# Antibody Fv mutations against Triticinae BRI1-like protein 2

The target is serine/threonine-protein kinase BRI1-like protein 2 from Triticinae.

Target sequence, possibly a single domain: MAGIDLSGNSLSQEIPGGLTTLLGLRYLNLSGNHLSGCIPEDIGNLVLLESLDLSQNQLSGEIPPSFAALKAMSALNLSTNDLSGRIPTGSQLQTLVDPSIYSNNPGLCGFPLKDCVNSSDTDAK

Starting Fv, with VH and VL each numbered sequentially: VH: DVQLQESGPGLVKPSQSLSLTCSVTGYYIIYGQEWNWIRQFPGNKLEWMGYITGKENINYNPSLKNRVSITRDTSKNQFFLKLNSVTAEDTARYYCTRRRQSYFYWGQGTLVTVSA VL: DIVMTQSQKFMSTSVGDRVSITCKASQNIFKSLAWYQQKPGQSPKLLIYSATKRHTGVPDRFTGSGSGTDFTLTINNMKSEDLADYFCQQSENRPYTFGAGTKLELK

Co-folded model of the target and the binder:
Amino acid sequence: MAGIDLSGNSLSQEIPGGLTTLLGLRYLNLSGNHLSGCIPEDIGNLVLLESLDLSQNQLSGEIPPSFAALKAMSALNLSTNDLSGRIPTGSQLQTLVDPSIYSNNPGLCGFPLKDCVNSSDTDAK
Amino acid sequence: DVQLQESGPGLVKPSQSLSLTCSVTGYYIIYGQEWNWIRQFPGNKLEWMGYITGKENINYNPSLKNRVSITRDTSKNQFFLKLNSVTAEDTARYYCTRRRQSYFYWGQGTLVTVSA
Amino acid sequence: DIVMTQSQKFMSTSVGDRVSITCKASQNIFKSLAWYQQKPGQSPKLLIYSATKRHTGVPDRFTGSGSGTDFTLTINNMKSEDLADYFCQQSENRPYTFGAGTKLELK
């Protein structure tokens, strides 16, 4: 299985955690749906992922730090969601310099967007 | 640390509206998190009531049949619960919560009794 | 709605025991499950998230297991401070739902 494209549908609820077990996945497009909740924290398991489009949904919470493990990523679009917090850093991820990847997520900060202003967003330790 | 603190009247008469405030410190509620209300009935049953997000995306539990509204005031860093047409069955401890991933961070909870 | 069932409302136990609390989902929730501890007069405290991951500061005698529909919280070497209510919560689908709880009591 190389790719899944379910863009432009009426998918609702959350992204299933089971998607992160499809380790052969190279392309995933879930854009233009009504998906909500968080991006699964284990998304970095999809190490072969080359293209990810989750734009135009109602996704919330932070971009998982595991995005740094996505070494094959060449196309990313997370725009037009309700994401917040610091954009993860990683050698491959920082080559994606277009700020439009993250546009219309007012709570996001960090390269390639504006630097993070003093945010007290701490996880329970 | 993020802190959530509920406030509001502890006693509400039947058929009136229950109104509660959640005051948040340590995090700005305008950011894209799910800001929830959850209630715990006598006997410990828990019911998720709904949430509002930073972009004001709202989802309610259908079991509340449009009696619930959740709003916010970002200038005060507060979000609110209104529950209309209450009955004694709405007597519960009400929590405001912040969702992280698959779990909730909980406020202290406030007891609301619906009684004549 | 996804129904979360904790079939045992009460469990009698002794200090030092191994205790297993079960939770069953009415449909596949993968690993989208959290366990909470609640003591009288307190708000719920997170123990386990994503079915198996221990929250920061939670003693390692607490372990979570399972996926799909059948989940277990295990307390090894039970201590008197572990006497509490325990409940599960799913986050796979809205409305988010909770088990009715299991109260641990001393024999």

All structures and binding effects described here are predicted by computation rather than measured in the laboratory.

## Candidate 1

When VL Phe30 to Trp and VL Asn93 to Gln are introduced into the starting design, predicted binding improves.

In CDR-L1, Phe30 rests against target Gly18, whereas Trp30 covers both Gly17 and Gly18. These helical glycines leave the backbone exposed, a surface that plausibly suits a broad, flat ring. In CDR-L3, Gln93 lies against target Gln13 just as Asn93 does. The wider coverage is a reasonable explanation, although neither mutation is tested alone. Both are carried forward, and this design becomes the current lead.

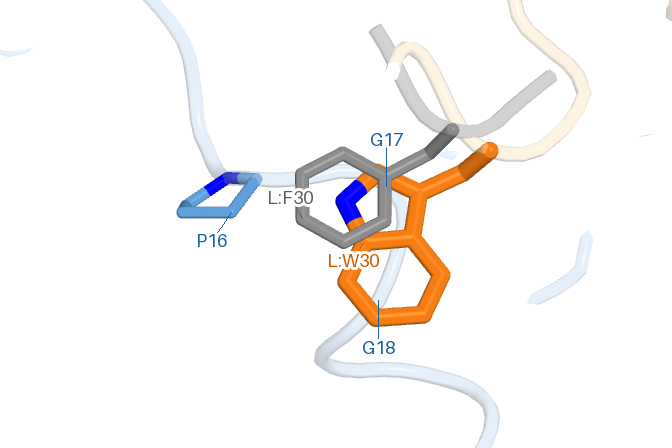
VL Phe30 to Trp beside target Pro16, Gly17 and Gly18, with the old side chain in gray, the new one in orange and target residues in blue. These views use one predicted model apiece and draw its polar contacts as dashes; a bond that most other predictions lack is treated as absent in the text.

## Candidate 2

The mutant carrying VH Tyr31 to Leu and VH Gly32 to Leu should bind the target far less avidly than the current lead.

In the lead's CDR-H1, Tyr31 contacts target Gly107 and Asp121, and Gly32 grazes Asp82 and Ser84. The mutant cannot be placed reliably on the target, so its contacts are unknown. Leucine may crowd a site where glycine lets the backbone approach closely, but loss of the tyrosine could also contribute. Neither mutation is kept.

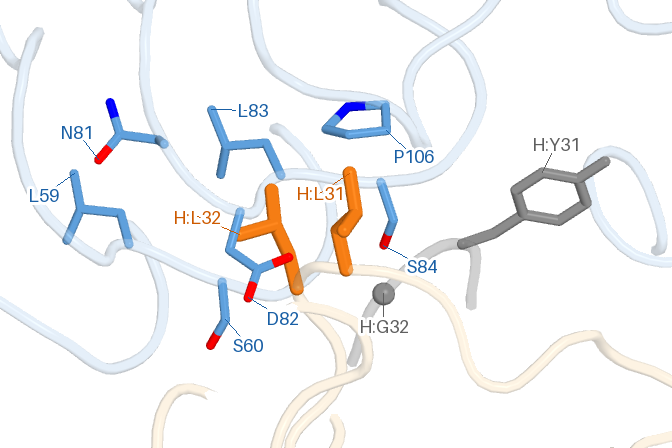
VH Tyr31 to Leu and Gly32 to Leu, overlaid on the earlier design's pose near target Ser60, Asp82, Ser84 and Pro106.

## Candidate 3

Relative to the current lead, VH Tyr31 to Trp with VH Thr53 to Arg is predicted to make the Fv a much poorer binder.

Thr53, in CDR-H2, forms a hydrogen bond with target Asp82 in the lead. Arginine could in principle pair with that carboxylate, but it is much longer and may not fit where threonine does. Tryptophan also adds bulk where Tyr31 meets target Gly107 and Asp121. No dependable binding arrangement emerges to test either idea, and the lead is unchanged.

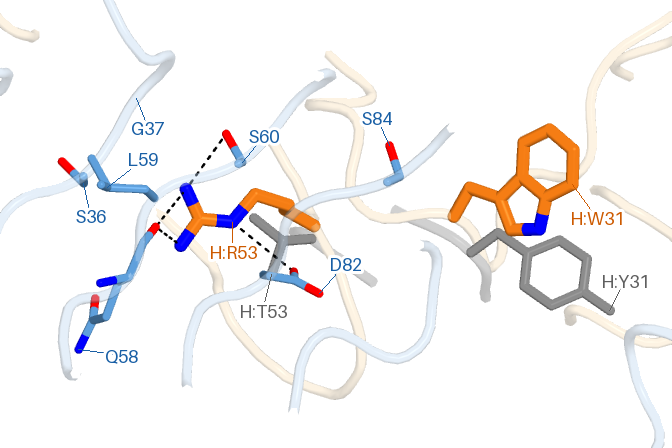
VH Tyr31 to Trp and Thr53 to Arg, shown with target Gln58, Ser60, Asp82 and Ser84.

## Candidate 4

VH Tyr31 to Trp together with VH Gln33 to Asn may render the Fv less potent at binding the target than the current lead.

Trp31 retains the contact with target Gly107 but loses Asp121. Gln33 forms a hydrogen bond with target Ser84, while the shorter Asn33 only skims Ser60, Gly61 and Ser84. Either loss could matter, and both mutations are discarded. Because the complex can still be modelled with Trp31, Arg53 appears the likelier source of the disruption in candidate 3.

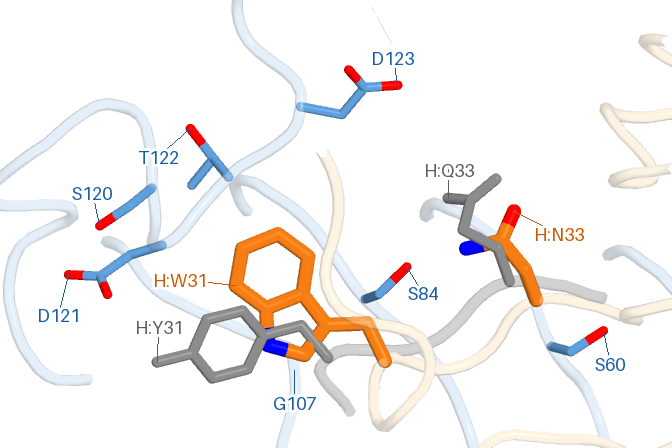
VH Tyr31 to Trp and Gln33 to Asn, shown with target Ser60, Ser84, Gly107 and Asp121.

## Candidate 5

The next mutations are VH Tyr27 to Leu and VH Ile30 to Thr, and the computed affinity for the target improves.

Position 27 exchanges a hydrogen bond to target Ser84 for nonpolar contact with Ala124. Position 30 has no consistent contact as either residue. Elsewhere in CDR-H1, Tyr31 leaves target Gly107, settles against Ser84, and forms hydrogen bonds with Glu62 and the backbone of Gly85. VH Gln33 loses its bond to Ser84.

The benefit may therefore be indirect, arising from a better seat for Tyr31, and cannot be assigned to either mutation alone. Both enter the current lead.

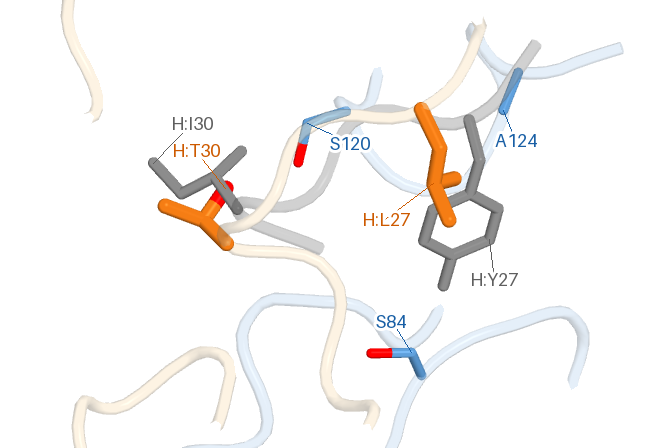
VH Tyr27 to Leu and Ile30 to Thr, shown with target Ser84, Ser120 and Ala124.

## Candidate 6

With VH Gln33 to Val applied, binding to the target is presumably enhanced.

Gln33 now makes only glancing contact with target Ser60, Gly61 and Glu62, and Val33 is similarly marginal against Ser60 and Gly61. The notable change is in CDR-H3, where Arg99 comes to rest on target Cys38. With the glutamine no longer bonded to Ser84, a compact, branched side chain may steady the loop or help its neighbours settle. The mutation is isolated here, although this mechanism is an inference. Val33 joins the current lead.

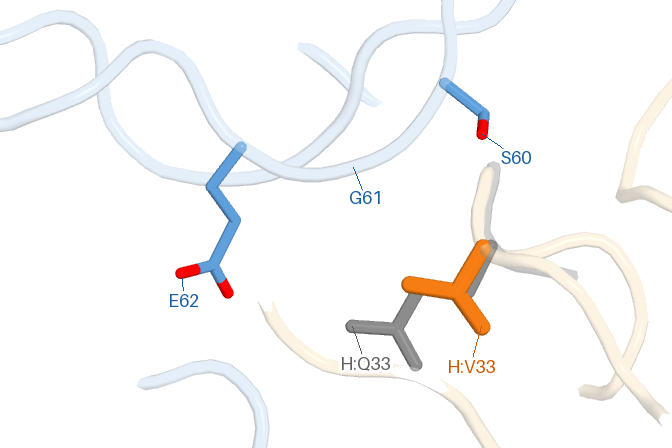
VH Gln33 to Val beside target Ser60, Gly61 and Glu62.

## Candidate 7

When VH Tyr51 to Thr is introduced into the current lead, predicted binding declines.

Tyr51, in CDR-H2, lightly touches target Ser36 and Gly37, whereas Thr51 makes no lasting contact. VH Glu34 gains a hydrogen bond to the Gly37 backbone, so the contacts alone do not readily explain the decline. The aromatic ring may fill space or support adjacent loops. Tyr51 is retained.

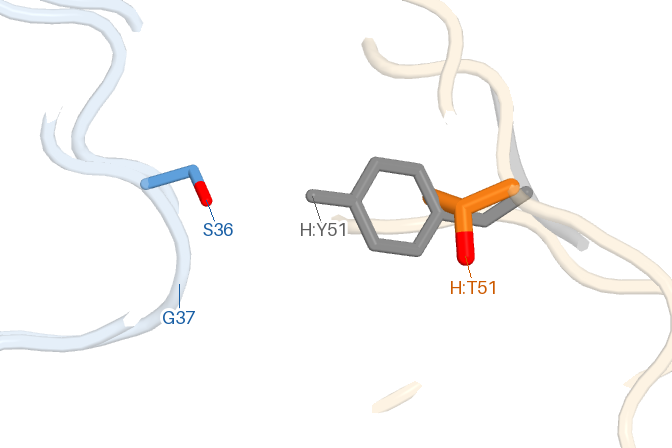
VH Tyr51 to Thr beside target Ser36 and Gly37.

## Candidate 8

The mutant combining VH Gly54 to Ser and VH Arg100 to Gly is expected to bind far less avidly than the current lead.

In CDR-H2, Ser54 preserves the backbone hydrogen bond to target Asp82 and adds one from its side chain. In CDR-H3, the salt bridge from Arg100 to target Glu62 disappears, Gly100 only brushes Cys38, and Arg99 loses its packing there. VH Tyr28 gains packing and a hydrogen bond at target Asp123.

Removing a positive charge from this acidic surface, and perhaps loosening CDR-H3, is the likelier cause, though a cost from Ser54 is not excluded. Neither mutation is adopted.

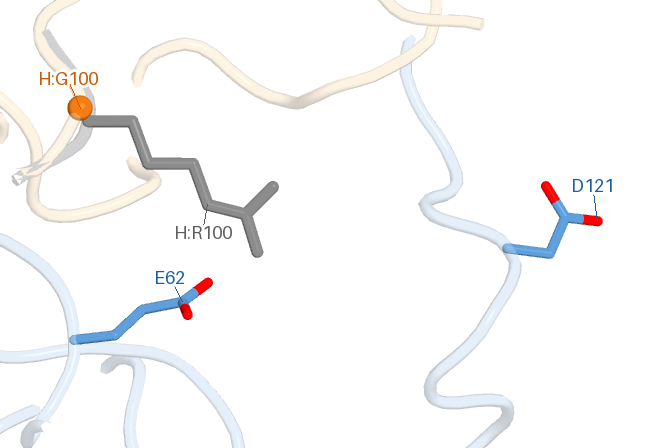
VH Arg100 to Gly, shown with target Glu62 and Asp121.

## Candidate 9

Relative to the current lead, VH Gln101 to Asn with VL Ser50 to His makes the Fv a poorer binder in the prediction.

In CDR-H3, Gln101 loosely borders target Cys38, Ile39, Glu41 and Glu62, while Asn101 lies against Glu41. In CDR-L2, Ser50 forms a hydrogen bond with Glu41, but His50 instead bonds to and rests on Asp42. VL Lys53 also loses its salt bridge to Glu41. Together the mutations appear to trade away useful polar pairing at that glutamate, and both are dropped.

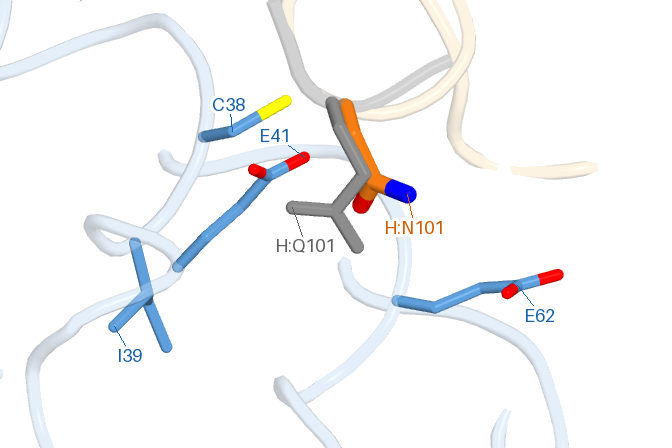
VH Gln101 to Asn beside target Cys38, Ile39, Glu41 and Glu62.

## Candidate 10

VH Tyr28 to Trp and VH Lys55 to Asn may leave the Fv less potent at binding than the current lead.

Lys55 extends from CDR-H2 along target Asn81, Asp82 and Pro106, forming hydrogen bonds with the Asn81 backbone and with both backbone and side chain of Asn104. The shorter, neutral Asn55 keeps only the packing and backbone bond at Asp82. In CDR-H1, Trp28 gives up the contact of Tyr28 with target Lys125 and merely grazes Ala124. The losses at position 55 are broader, but either mutation may contribute. The lead stands.

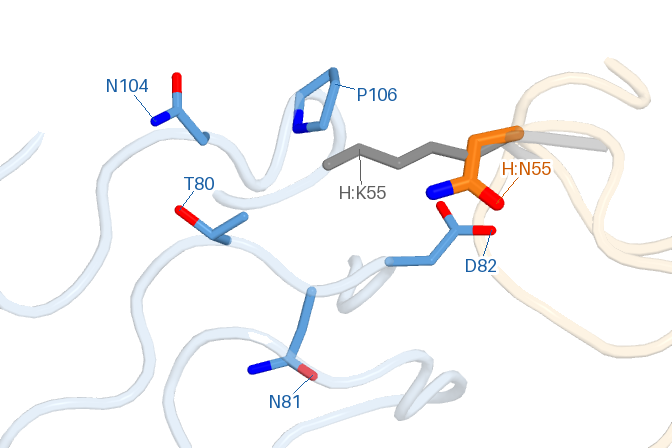
VH Lys55 to Asn beside target Asn81, Asp82, Asn104 and Pro106.

## Candidate 11

The single mutation is VH Ser102 to Thr, and modelled affinity for the target is roughly maintained.

Neither residue at this CDR-H3 position contacts the target consistently, which probably explains why an extra methyl group is tolerated. VL Arg94 loses a hydrogen bond to the backbone of target Ser12 without evident cost. The current lead keeps Ser102.

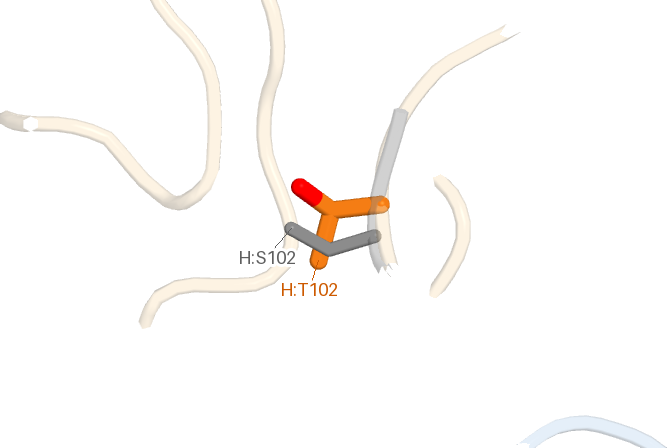
VH Ser102 to Thr, with no target residue near enough to be drawn.

## Candidate 12

With VH Tyr31 to Arg applied, binding is expected to be reduced.

Tyr31 lies over target Ser84 and Gly85 and forms a hydrogen bond with Glu62. Arg31 keeps the Ser84 contact and forms salt bridges with Glu62 and Asp123, but it leaves Gly85, and VH Arg100 loses its own bridge to Glu62. The new arginine seems to compete for a partner already in use while sacrificing the ring's flat packing. Tyr31 stays in the current lead.

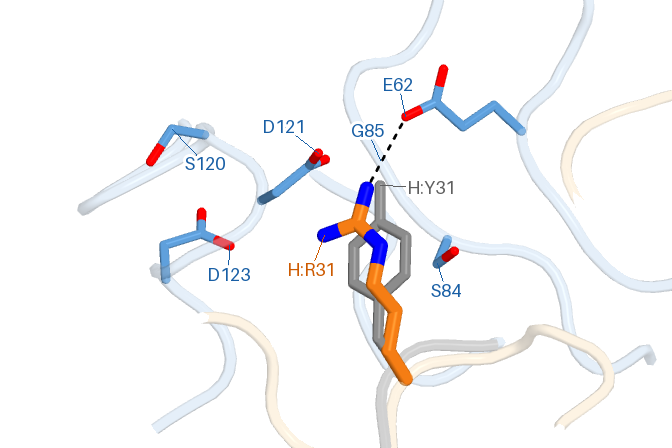
VH Tyr31 to Arg beside target Glu62, Ser84, Gly85 and Asp123.

## Candidate 13

When VH Lys55 to Asp and VL Ser91 to Pro are introduced into the current lead, predicted binding declines sharply.

No trustworthy model of the complex results. Aspartate lacks the reach of Lys55 toward target Asn104 and Pro106, and would put a negative charge beside Asp82. In CDR-L3, Ser91 only just touches target Glu14, but proline could distort the loop. Either effect might be responsible, and neither mutation is kept.

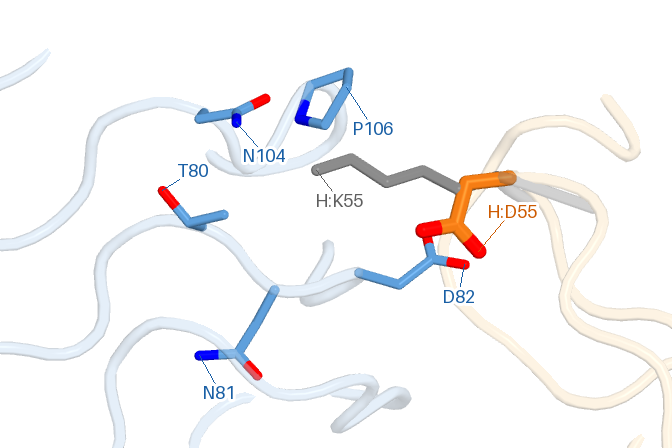
VH Lys55 to Asp, overlaid on the earlier design's pose near target Asn81, Asp82, Asn104 and Pro106.

## Candidate 14

The mutant with VH Tyr28 to Pro and VH Val33 to Gln should bind less avidly than the current lead.

Pro28 loses the packing of Tyr28 against target Lys125 and finds no stable replacement. Gln33 skims Ser60 and Gly61 much as valine does, but VH Arg99 no longer rests on target Cys38. This mirrors candidate 6 and supports an indirect role for Val33, although the proline may carry its own cost. Both mutations are discarded.

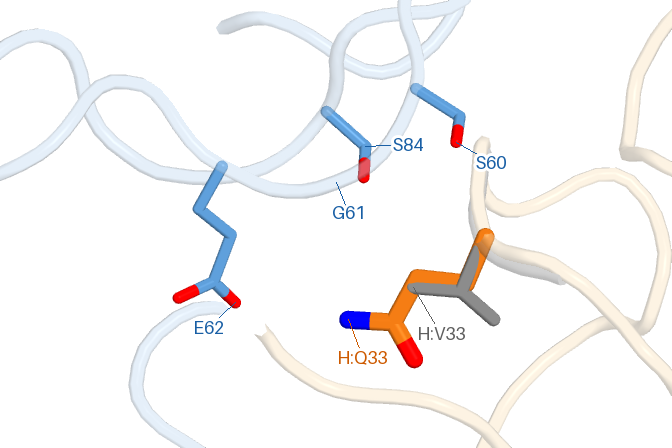
VH Tyr28 to Pro and Val33 to Gln, shown with target Ser60, Gly61, Glu62 and Ser84.

## Final design

Candidate 6 is the best design overall, carrying VH Leu27, Thr30 and Val33 and VL Trp30 and Gln93. It is predicted to bind far better than the starting Fv, with a confidently modelled interface.

Final sequence: VH: DVQLQESGPGLVKPSQSLSLTCSVTGLYITYGVEWNWIRQFPGNKLEWMGYITGKENINYNPSLKNRVSITRDTSKNQFFLKLNSVTAEDTARYYCTRRRQSYFYWGQGTLVTVSA VL: DIVMTQSQKFMSTSVGDRVSITCKASQNIWKSLAWYQQKPGQSPKLLIYSATKRHTGVPDRFTGSGSGTDFTLTINNMKSEDLADYFCQQSEQRPYTFGAGTKLELK

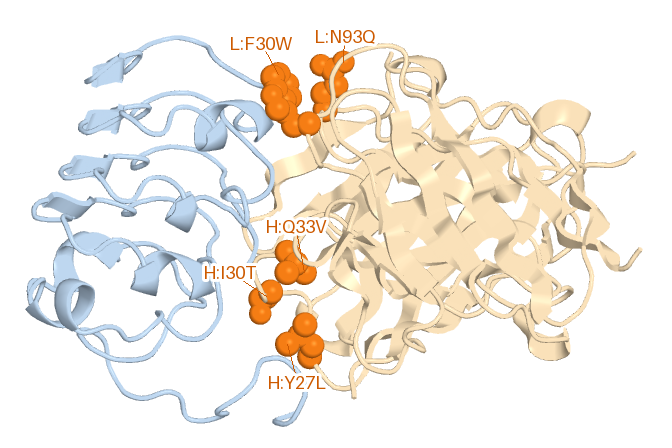
The final complex, with the target in pale blue, the Fv in pale orange and side chains that differ from the start as orange spheres.

## What the predictions favor

The target presents a largely acidic, loop-rich surface, and the predictions favor long, basic side chains with distinct partners. VH Arg99 pairs with target Glu14, VH Arg100 with Glu62, and VL Lys53 with Glu41 and Asp42. VH Lys55 supplies the length and hydrogen-bond donor to span Asn81, Asp82, Asn104 and Pro106. VL Arg94, left unmutated, engages Ser12, Gln13 and Ser36.

Aromatic rings appear to suit the glycine-containing patches: VL Trp30 over target Gly17, Gly18 and Thr21, and VH Tyr31 over Ser84 and Gly85. Tyrosine is also preferred at VH position 51, and possibly at 28.

Small residues seem to fit the close approaches. VH Gly32 bonds through its backbone to target Gly61 and Ser84, VH Thr53 and Gly54 hold Asp82, and VL Ser50 meets Glu41. Beside VH Gly32, compact Val33 is favored over glutamine.

The predictions argue against an extra arginine competing for Glu62. With less certainty, because the mutations came in pairs, they also disfavor bulk at VH positions 32 and 53, removal of VH Arg100, short or acidic replacements for VH Lys55, and proline at VH position 28 or VL position 91.